# A nanobody at the helix and loops of a peptidoglycan-associated protein

A tyrosine sits near the start of a helix in this bacterial peptidoglycan-associated protein, with a glutamate beside it, an arginine farther along and loops close by. The starting nanobody meets this site mainly through its CDR2 and CDR3 loops. Every structure and outcome here comes from a prediction model, and none has been measured in the lab.

Target: MKSFFQICLILLVGSVFINCQNKKIAAPTSNYSLQSVYFDYDQDFIRGDATGSMQGNAGYLKQHPNTTVTIEGNCDSRGTNEYNLALGQRRATSSKNYLVNLGISPSRMNTVSYGEEKQVCYNNNESCWQRNRRVDLRR

Starting binder: EVQLVESGGGLVQAGGSLRLFCAASGFTFSSYAFAWLRQAPGKRREWVALIWPDGVTYYADSVKDRFTISRDNAKNTVSLQMNSLKPEDTAIYFCARISKTEPVLWGQGTQVTVSS

Structure prediction before any mutation:
Amino acid sequence: MKSFFQICLILLVGSVFINCQNKKIAAPTSNYSLQSVYFDYDQDFIRGDATGSMQGNAGYLKQHPNTTVTIEGNCDSRGTNEYNLALGQRRATSSKNYLVNLGISPSRMNTVSYGEEKQVCYNNNESCWQRNRRVDLRR
Amino acid sequence: EVQLVESGGGLVQAGGSLRLFCAASGFTFSSYAFAWLRQAPGKRREWVALIWPDGVTYYADSVKDRFTISRDNAKNTVSLQMNSLKPEDTAIYFCARISKTEPVLWGQGTQVTVSS
Repeated sequence: MKSFFQICLILLVGSVFINCQNKKIAAPTSNYSLQSVYFDYDQDFIRGDATGSMQGNAGYLKQHPNTTVTIEGNCDSRGTNEYNLALGQRRATSSKNYLVNLGISPSRMNTVSYGEEKQVCYNNNESCWQRNRRVDLRR
Repeated sequence: EVQLVESGGGLVQAGGSLRLFCAASGFTFSSYAFAWLRQAPGKRREWVALIWPDGVTYYADSVKDRFTISRDNAKNTVSLQMNSLKPEDTAIYFCARISKTEPVLWGQGTQVTVSS
């Protein structure tokens, strides 16, 4: 296995460097904004492609320790309003639990569901429905 | 006939416990999600707890760790165990069957009153 990619950048510089016993990820950027997370049809599990966004959301929250967020669950317009309200809540709860596992206190996160009532795209096709199947994190 | 019938409501002292039941009939119970909602006087109906067919649950923050929703697929019942009750839990409690494709089926509601 290769050593670590990072870090080694540091080797060069003056203070030496370090040691790269462990990989080093690029420093979190101070311009992170909270990022939405997207879901498959009728699902509430966090997809593998959301790992970066969730790590960024956790990083943002760690850098702003006095901030509380609301995690807003949303659905596309297929299905009954009540089902989608429940599914949106399930998506918000799954996202909260993921962030707890990344080290964010549960007391800093509230959940709410809007079901299908806050659409961001209104066309009747998959690319539009995907945009609506999301949670948003709101300060 | 397709219906939900709530029971178990009543008057209880603050700090006490109460268990609500929702009996379902006339449909295949095991394939639906169910919820408890409540409505206090002058307020909107709010979600209290939800249980999916696979047993995964959700709770409103105001009742988390005090209330437990459960389902018994053999008896076609949903229950809500309510512990550490507070006066602000006073409301009419409704059982609801939640479906992706069918309209929500509501029970008639059962009154819970928590006195100080």

Residues are numbered sequentially along each chain, without an antibody numbering scheme. All mutations are in the binder, and each trial is built on and compared with the best design so far.

## CDR3 and the target's loops

The first trial is Y58F+T101R. In CDR2, Y58 rests against the target's Q89, while T101 in CDR3 only grazes the target's T80. Modeling suggests that the binder gains a great deal of affinity, and both mutations are kept.

The pose shifts, and F58 lies along the target's L85, A86 and Q89. R101 reaches into the target's loops, forming a salt bridge with D76 and hydrogen bonds to N84 and the backbone of D76 and R78. A long, positive side chain plausibly suits these oxygen partners, though the trial cannot divide the credit.

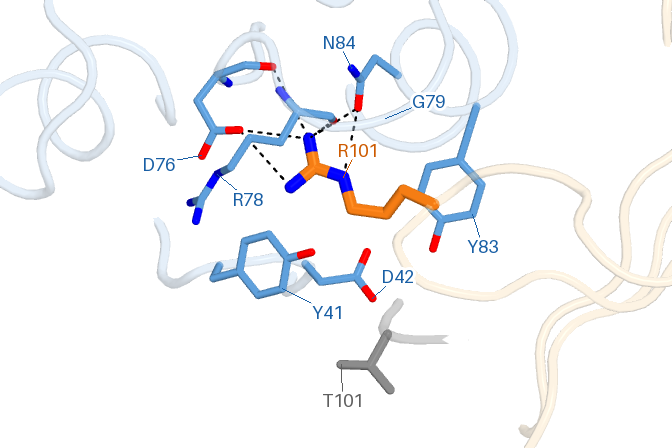
T101R near target Y41, D76, R78 and N84, with the old binder laid onto the new pose, the old side chain gray, the new one orange and target residues blue. Each close-up shows one of several predicted models, with close polar atoms joined by dashes; the text goes by what most predictions agree on, which may be fewer bonds.

Next is I98N, in CDR3, where the isoleucine leans on the target's Y83. If I had to sum up the prediction in a word, it'd be better, so N98 stays. The pose moves again, and the asparagine keeps the Y83 contact while hydrogen bonding to the target's T80 and E82. Its amide probably satisfies polar groups that isoleucine cannot.

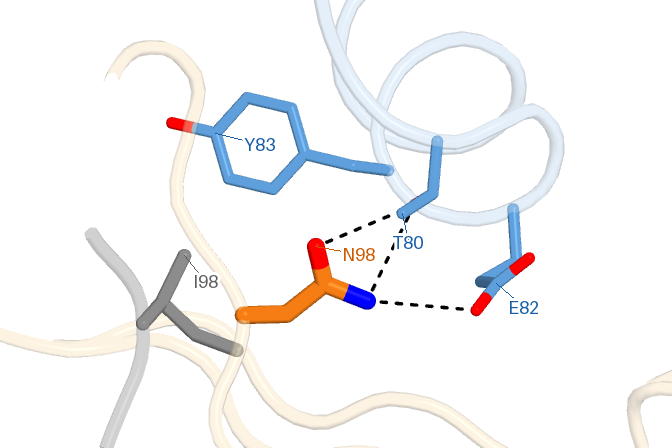
I98N with target T80, E82 and Y83.

A33I+K100R spans CDR1 and CDR3. A33 touches the target's Y83, and in the current pose it is K100 that bridges to the target's D76 and hydrogen bonds to N84 and the loop backbone. With this pair, the binder is expected to bind far less tightly, and the model cannot place it reliably. Both replacements are bulkier, so either might crowd a snug spot.

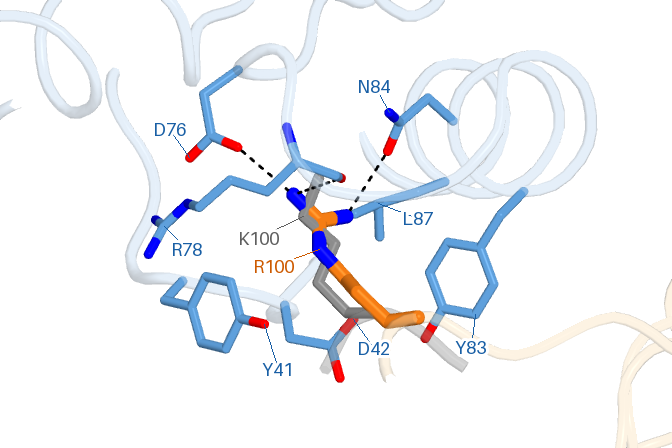
K100R among target Y41, D42, D76, R78, Y83 and N84.

## The helix face from E82 to R90

D54Q replaces a CDR2 aspartate that forms a salt bridge with the target's R90. This variant's engagement with the target likely fades sharply, and no trustworthy pose emerges. Glutamine can hydrogen bond but carries no charge, which suggests that the charge pairing matters.

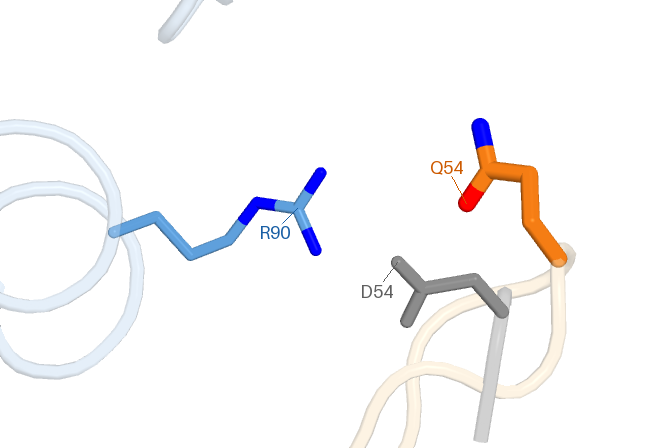
D54Q beside target R90.

A35T changes a CDR1 alanine that just brushes the target's E82. Modeling suggests a gain in affinity, and T35 joins the best design so far. The threonine sits against E82 more fully, probably filling a small gap that alanine leaves open.

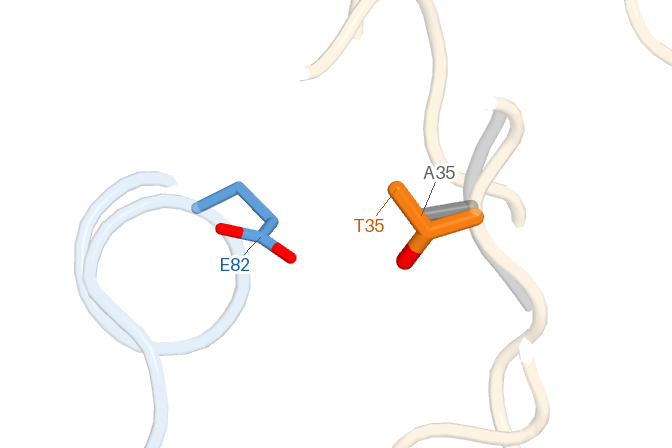
A35T beside target E82.

L50M+F58K alters CDR2, where L50 contacts the target's E82 and F58 covers its A86 and Q89. My summary of the prediction is much worse, with no dependable pose. Lysine puts a charge where a ring lay near the target's positive R90, and methionine is floppier than leucine. Either could be responsible.

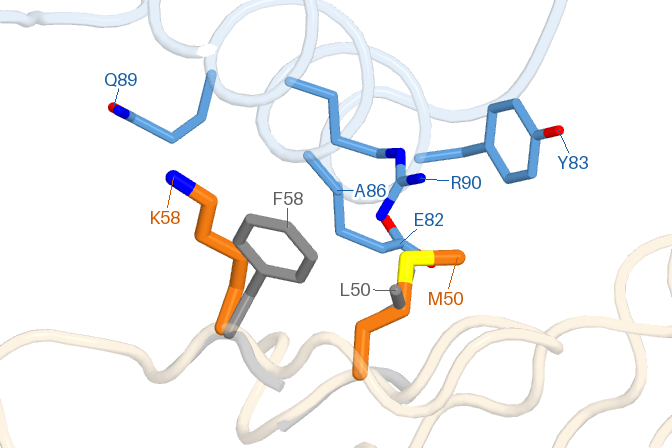
L50M+F58K laid onto the earlier design's pose, with target E82, Y83, A86, Q89 and R90.

D54H offers a different side chain in place of the salt bridge to the target's R90. The binder is expected to bind much less tightly, and its placement becomes uncertain. Histidine, like glutamine, lacks a negative charge, so the same explanation fits.

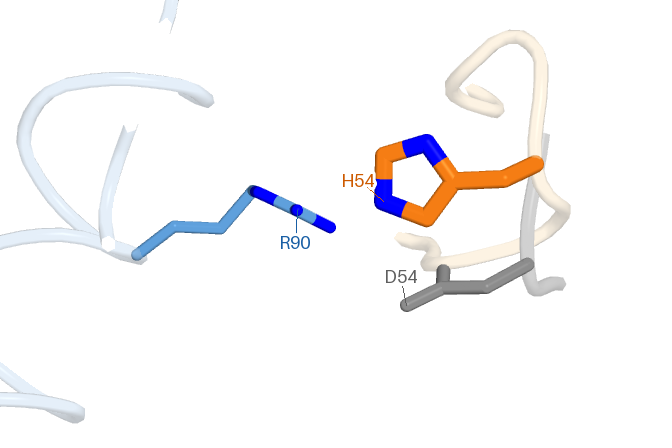
D54H beside target R90.

## CDR3 beside Y41 and Y83

R101M changes an arginine that now lies against the target's Y41 and pairs with its D42. Engagement with the target likely remains steady, and R101 is retained. Methionine keeps the Y41 contact without the salt bridge, while the binder's K100 loses a backbone hydrogen bond to Y41 and its contact with the target's L87. The charge at 101 seems dispensable in this pose.

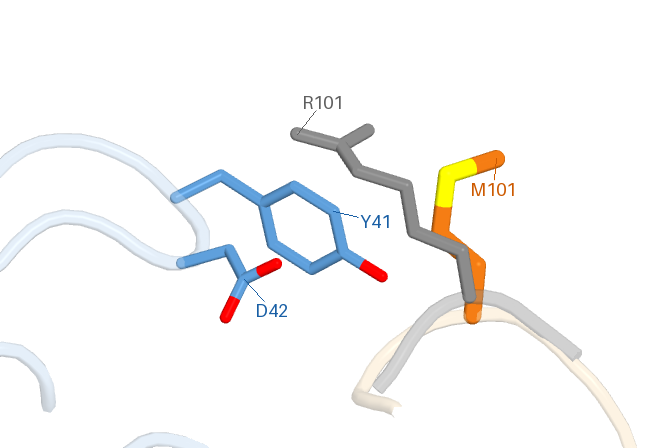
R101M with target Y41 and D42.

S99K replaces a serine that makes only glancing contact with the target's Y83. Modeling suggests a large loss of affinity. The lysine hardly reaches Y83 either, so its own contacts don't explain the result. The binder's N98 loses its hydrogen bond to the target's E82, and K100 loses some contacts too, which may mean the larger residue disturbs CDR3.

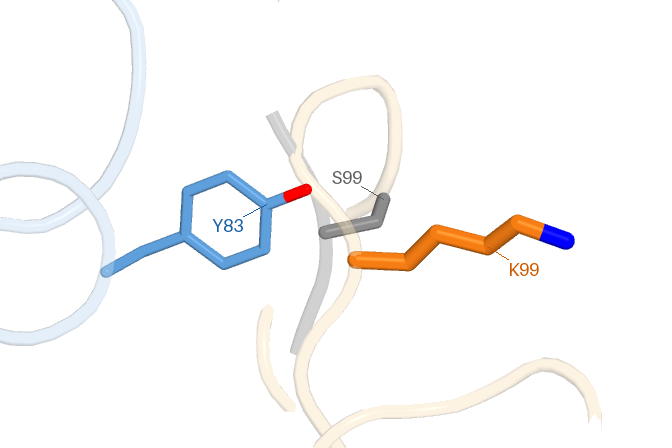
S99K near target Y83.

## CDR2 and CDR3 along the helix

F58M swaps out the ring covering the target's A86 and Q89. In brief, the forecast is much worse. Methionine still reaches both residues and adds L85, but the binder's T35 and N98 lose their respective contact and hydrogen bond with the target's E82. A rigid ring may seat the binder in a way that a flexible chain cannot.

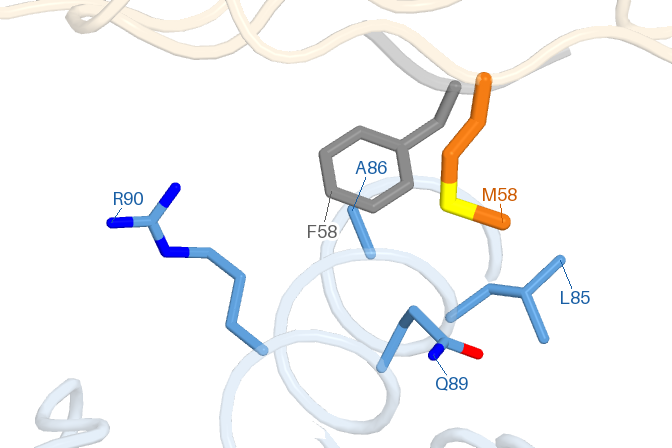
F58M with target L85, A86, Q89 and R90.

N98T+K100T changes the asparagine bonded to the target's T80 and E82, along with the lysine that reaches its D76, R78 and N84. The binder is expected to bind far less tightly, and the model finds no convincing arrangement. Threonine is probably too short for these polar contacts, though the effects of the two mutations cannot be separated.

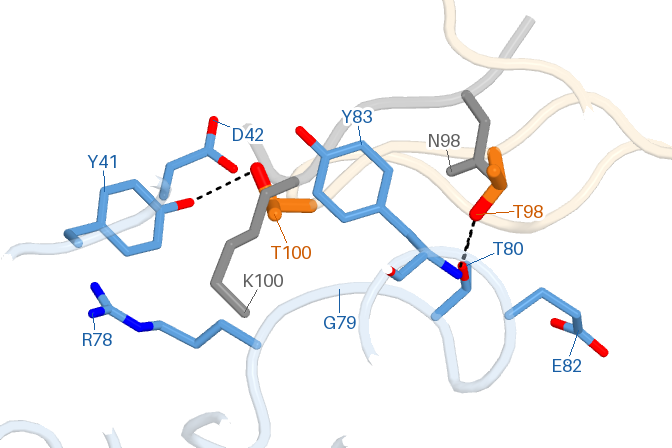
N98T+K100T with target Y41, D42, R78, T80, E82 and Y83.

L50E replaces the leucine next to the target's E82. Engagement likely drops steeply, and the pose is left unresolved. Setting one carboxylate against another should be costly, especially where a hydrophobic side chain used to fit.

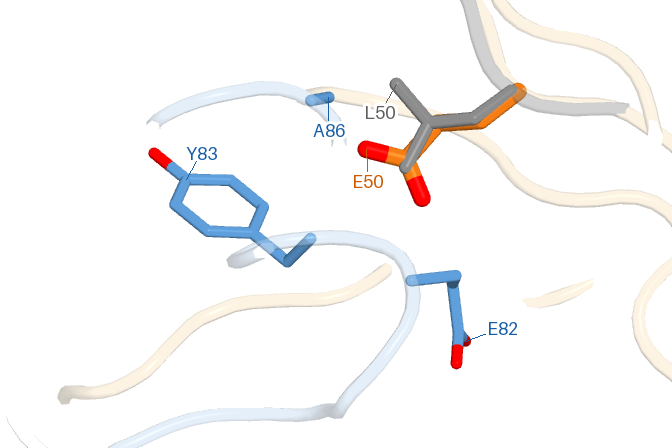
L50E laid onto the earlier design's pose, with target E82, Y83 and A86.

F58Y restores the starting residue where phenylalanine rests on the target's A86 and Q89. Modeling suggests that the binder gains affinity, and Y58 is carried forward. Tyrosine keeps those contacts and also touches and hydrogen bonds to the target's R90, a likely source of the gain. This hints that T101R drove the first trial's result, although the pose has changed since then.

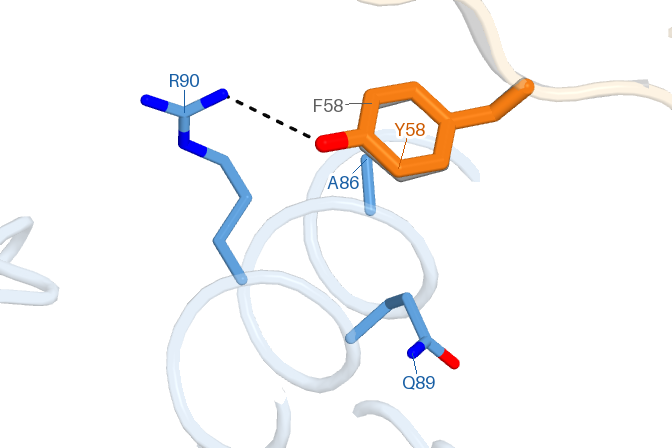
F58Y with target A86, Q89 and R90.

Y58S shrinks that tyrosine, with its contacts to the target's A86, Q89 and R90, to a serine. I'd sum up the prediction as far worse, and no reliable pose is found. Serine has a hydroxyl too, but presumably cannot cover the helix or reach R90 without the ring.

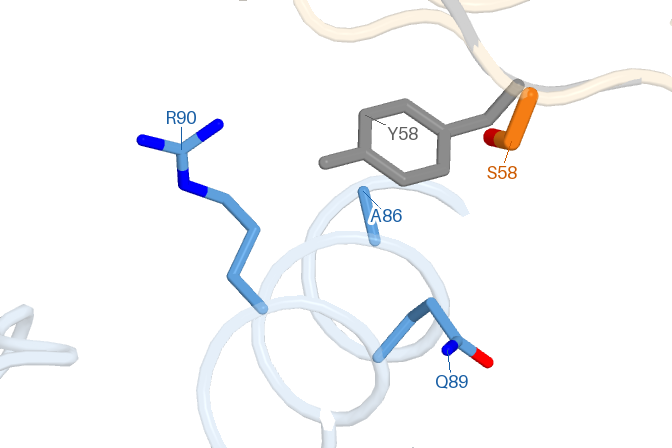
Y58S laid onto the earlier design's pose, with target A86, Q89 and R90.

N98R replaces the asparagine that touches the target's Y83 and hydrogen bonds to its T80 and E82. Binding is expected to be much weaker, and the model cannot settle on a placement. Arginine might seem a natural partner for E82, but this position probably has room only for something compact.

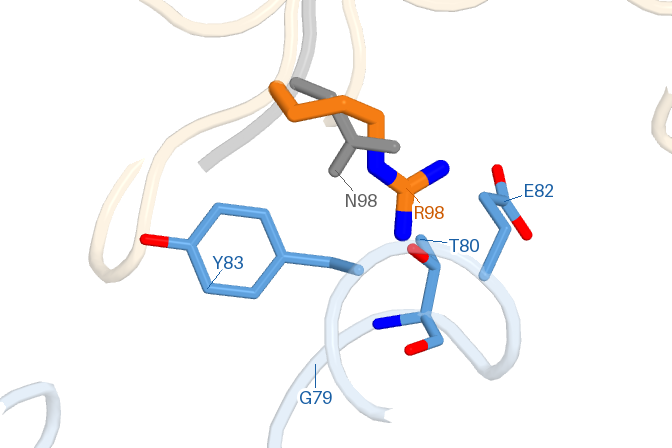
N98R laid onto the earlier design's pose, with target G79, T80, E82 and Y83.

## The contacts with R90 and D42

D54Y+R101K changes the binder's salt-bridge partners for the target's R90 and D42, respectively. Engagement likely falls away sharply, with no credible pose. Lysine preserves the charge at 101, whereas tyrosine removes it at 54. The earlier single mutations make D54Y the likelier cause, but this trial does not isolate it.

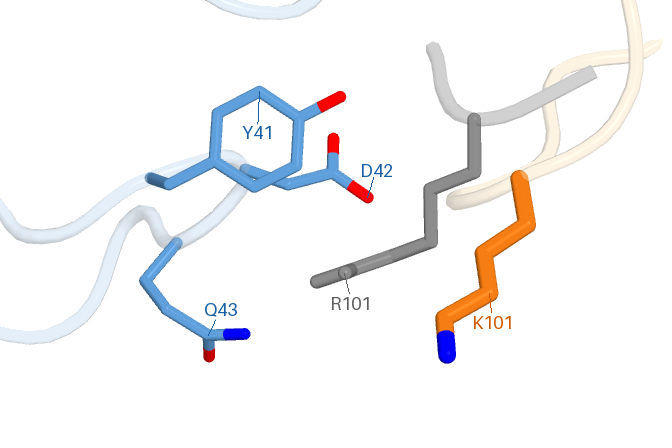
R101K with target Y41, D42 and Q43.

R101Q puts a neutral amide in place of the arginine contacting the target's Y41 and D42. Modeling suggests that the binder retains about the same affinity, and R101 stays. Glutamine only skims Y41, and the binder's K100 gives up some contacts while gaining a hydrogen bond to the backbone of the target's D76. As with methionine, the D42 salt bridge appears optional.

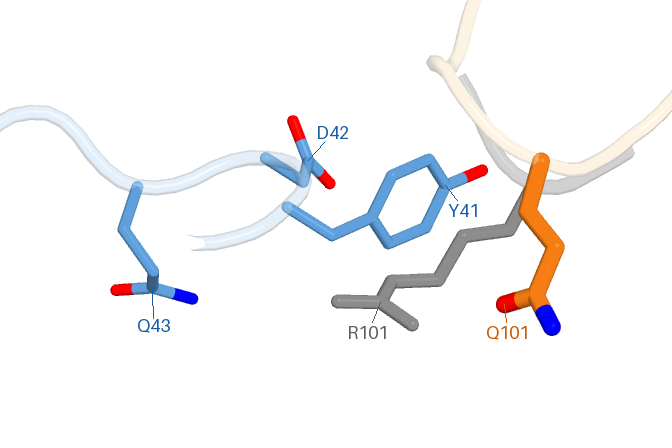
R101Q with target Y41, D42 and Q43.

## The assembled interface

The best design overall carries A35T+I98N+T101R, with position 58 back at tyrosine. It is predicted to bind far better than the starting nanobody, and the model is confident in its interface.

Final binder: EVQLVESGGGLVQAGGSLRLFCAASGFTFSSYAFTWLRQAPGKRREWVALIWPDGVTYYADSVKDRFTISRDNAKNTVSLQMNSLKPEDTAIYFCARNSKREPVLWGQGTQVTVSS

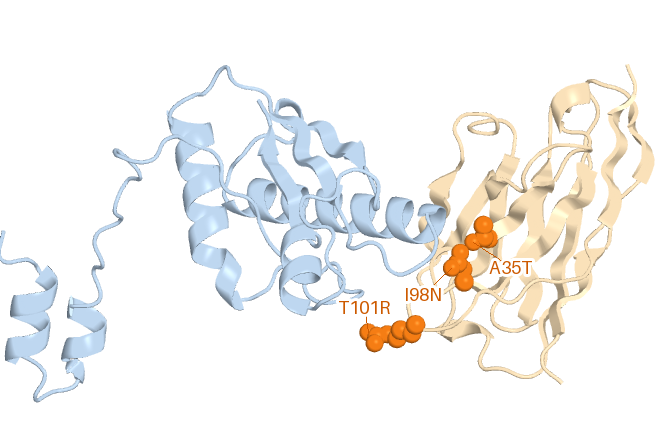
The final complex, with the target pale blue, the binder pale orange and side chains that differ from the start shown as orange spheres.

## What this target wants

Along the target's helix, the predictions favor an aspartate at binder position 54 to pair with R90, and an aromatic ring at 58 over A86 and Q89, preferably a tyrosine that also hydrogen bonds to R90. The binder's W52 spans the target's Y83 to R90, though it is never varied. Around the target's E82, they favor uncharged side chains of modest size: threonine at 35, leucine at 50 and asparagine at 98.

At the target's loops, the modeled anchor is the binder's K100, which reaches D76, N84 and the backbone, although it is never mutated alone. Once it sits there, position 101 accepts arginine, methionine or glutamine about equally.

The predictions argue against removing the charge at 54, losing the ring at 58, placing an acid at 50 next to the target's E82, or putting long, positive side chains at 98 or 99.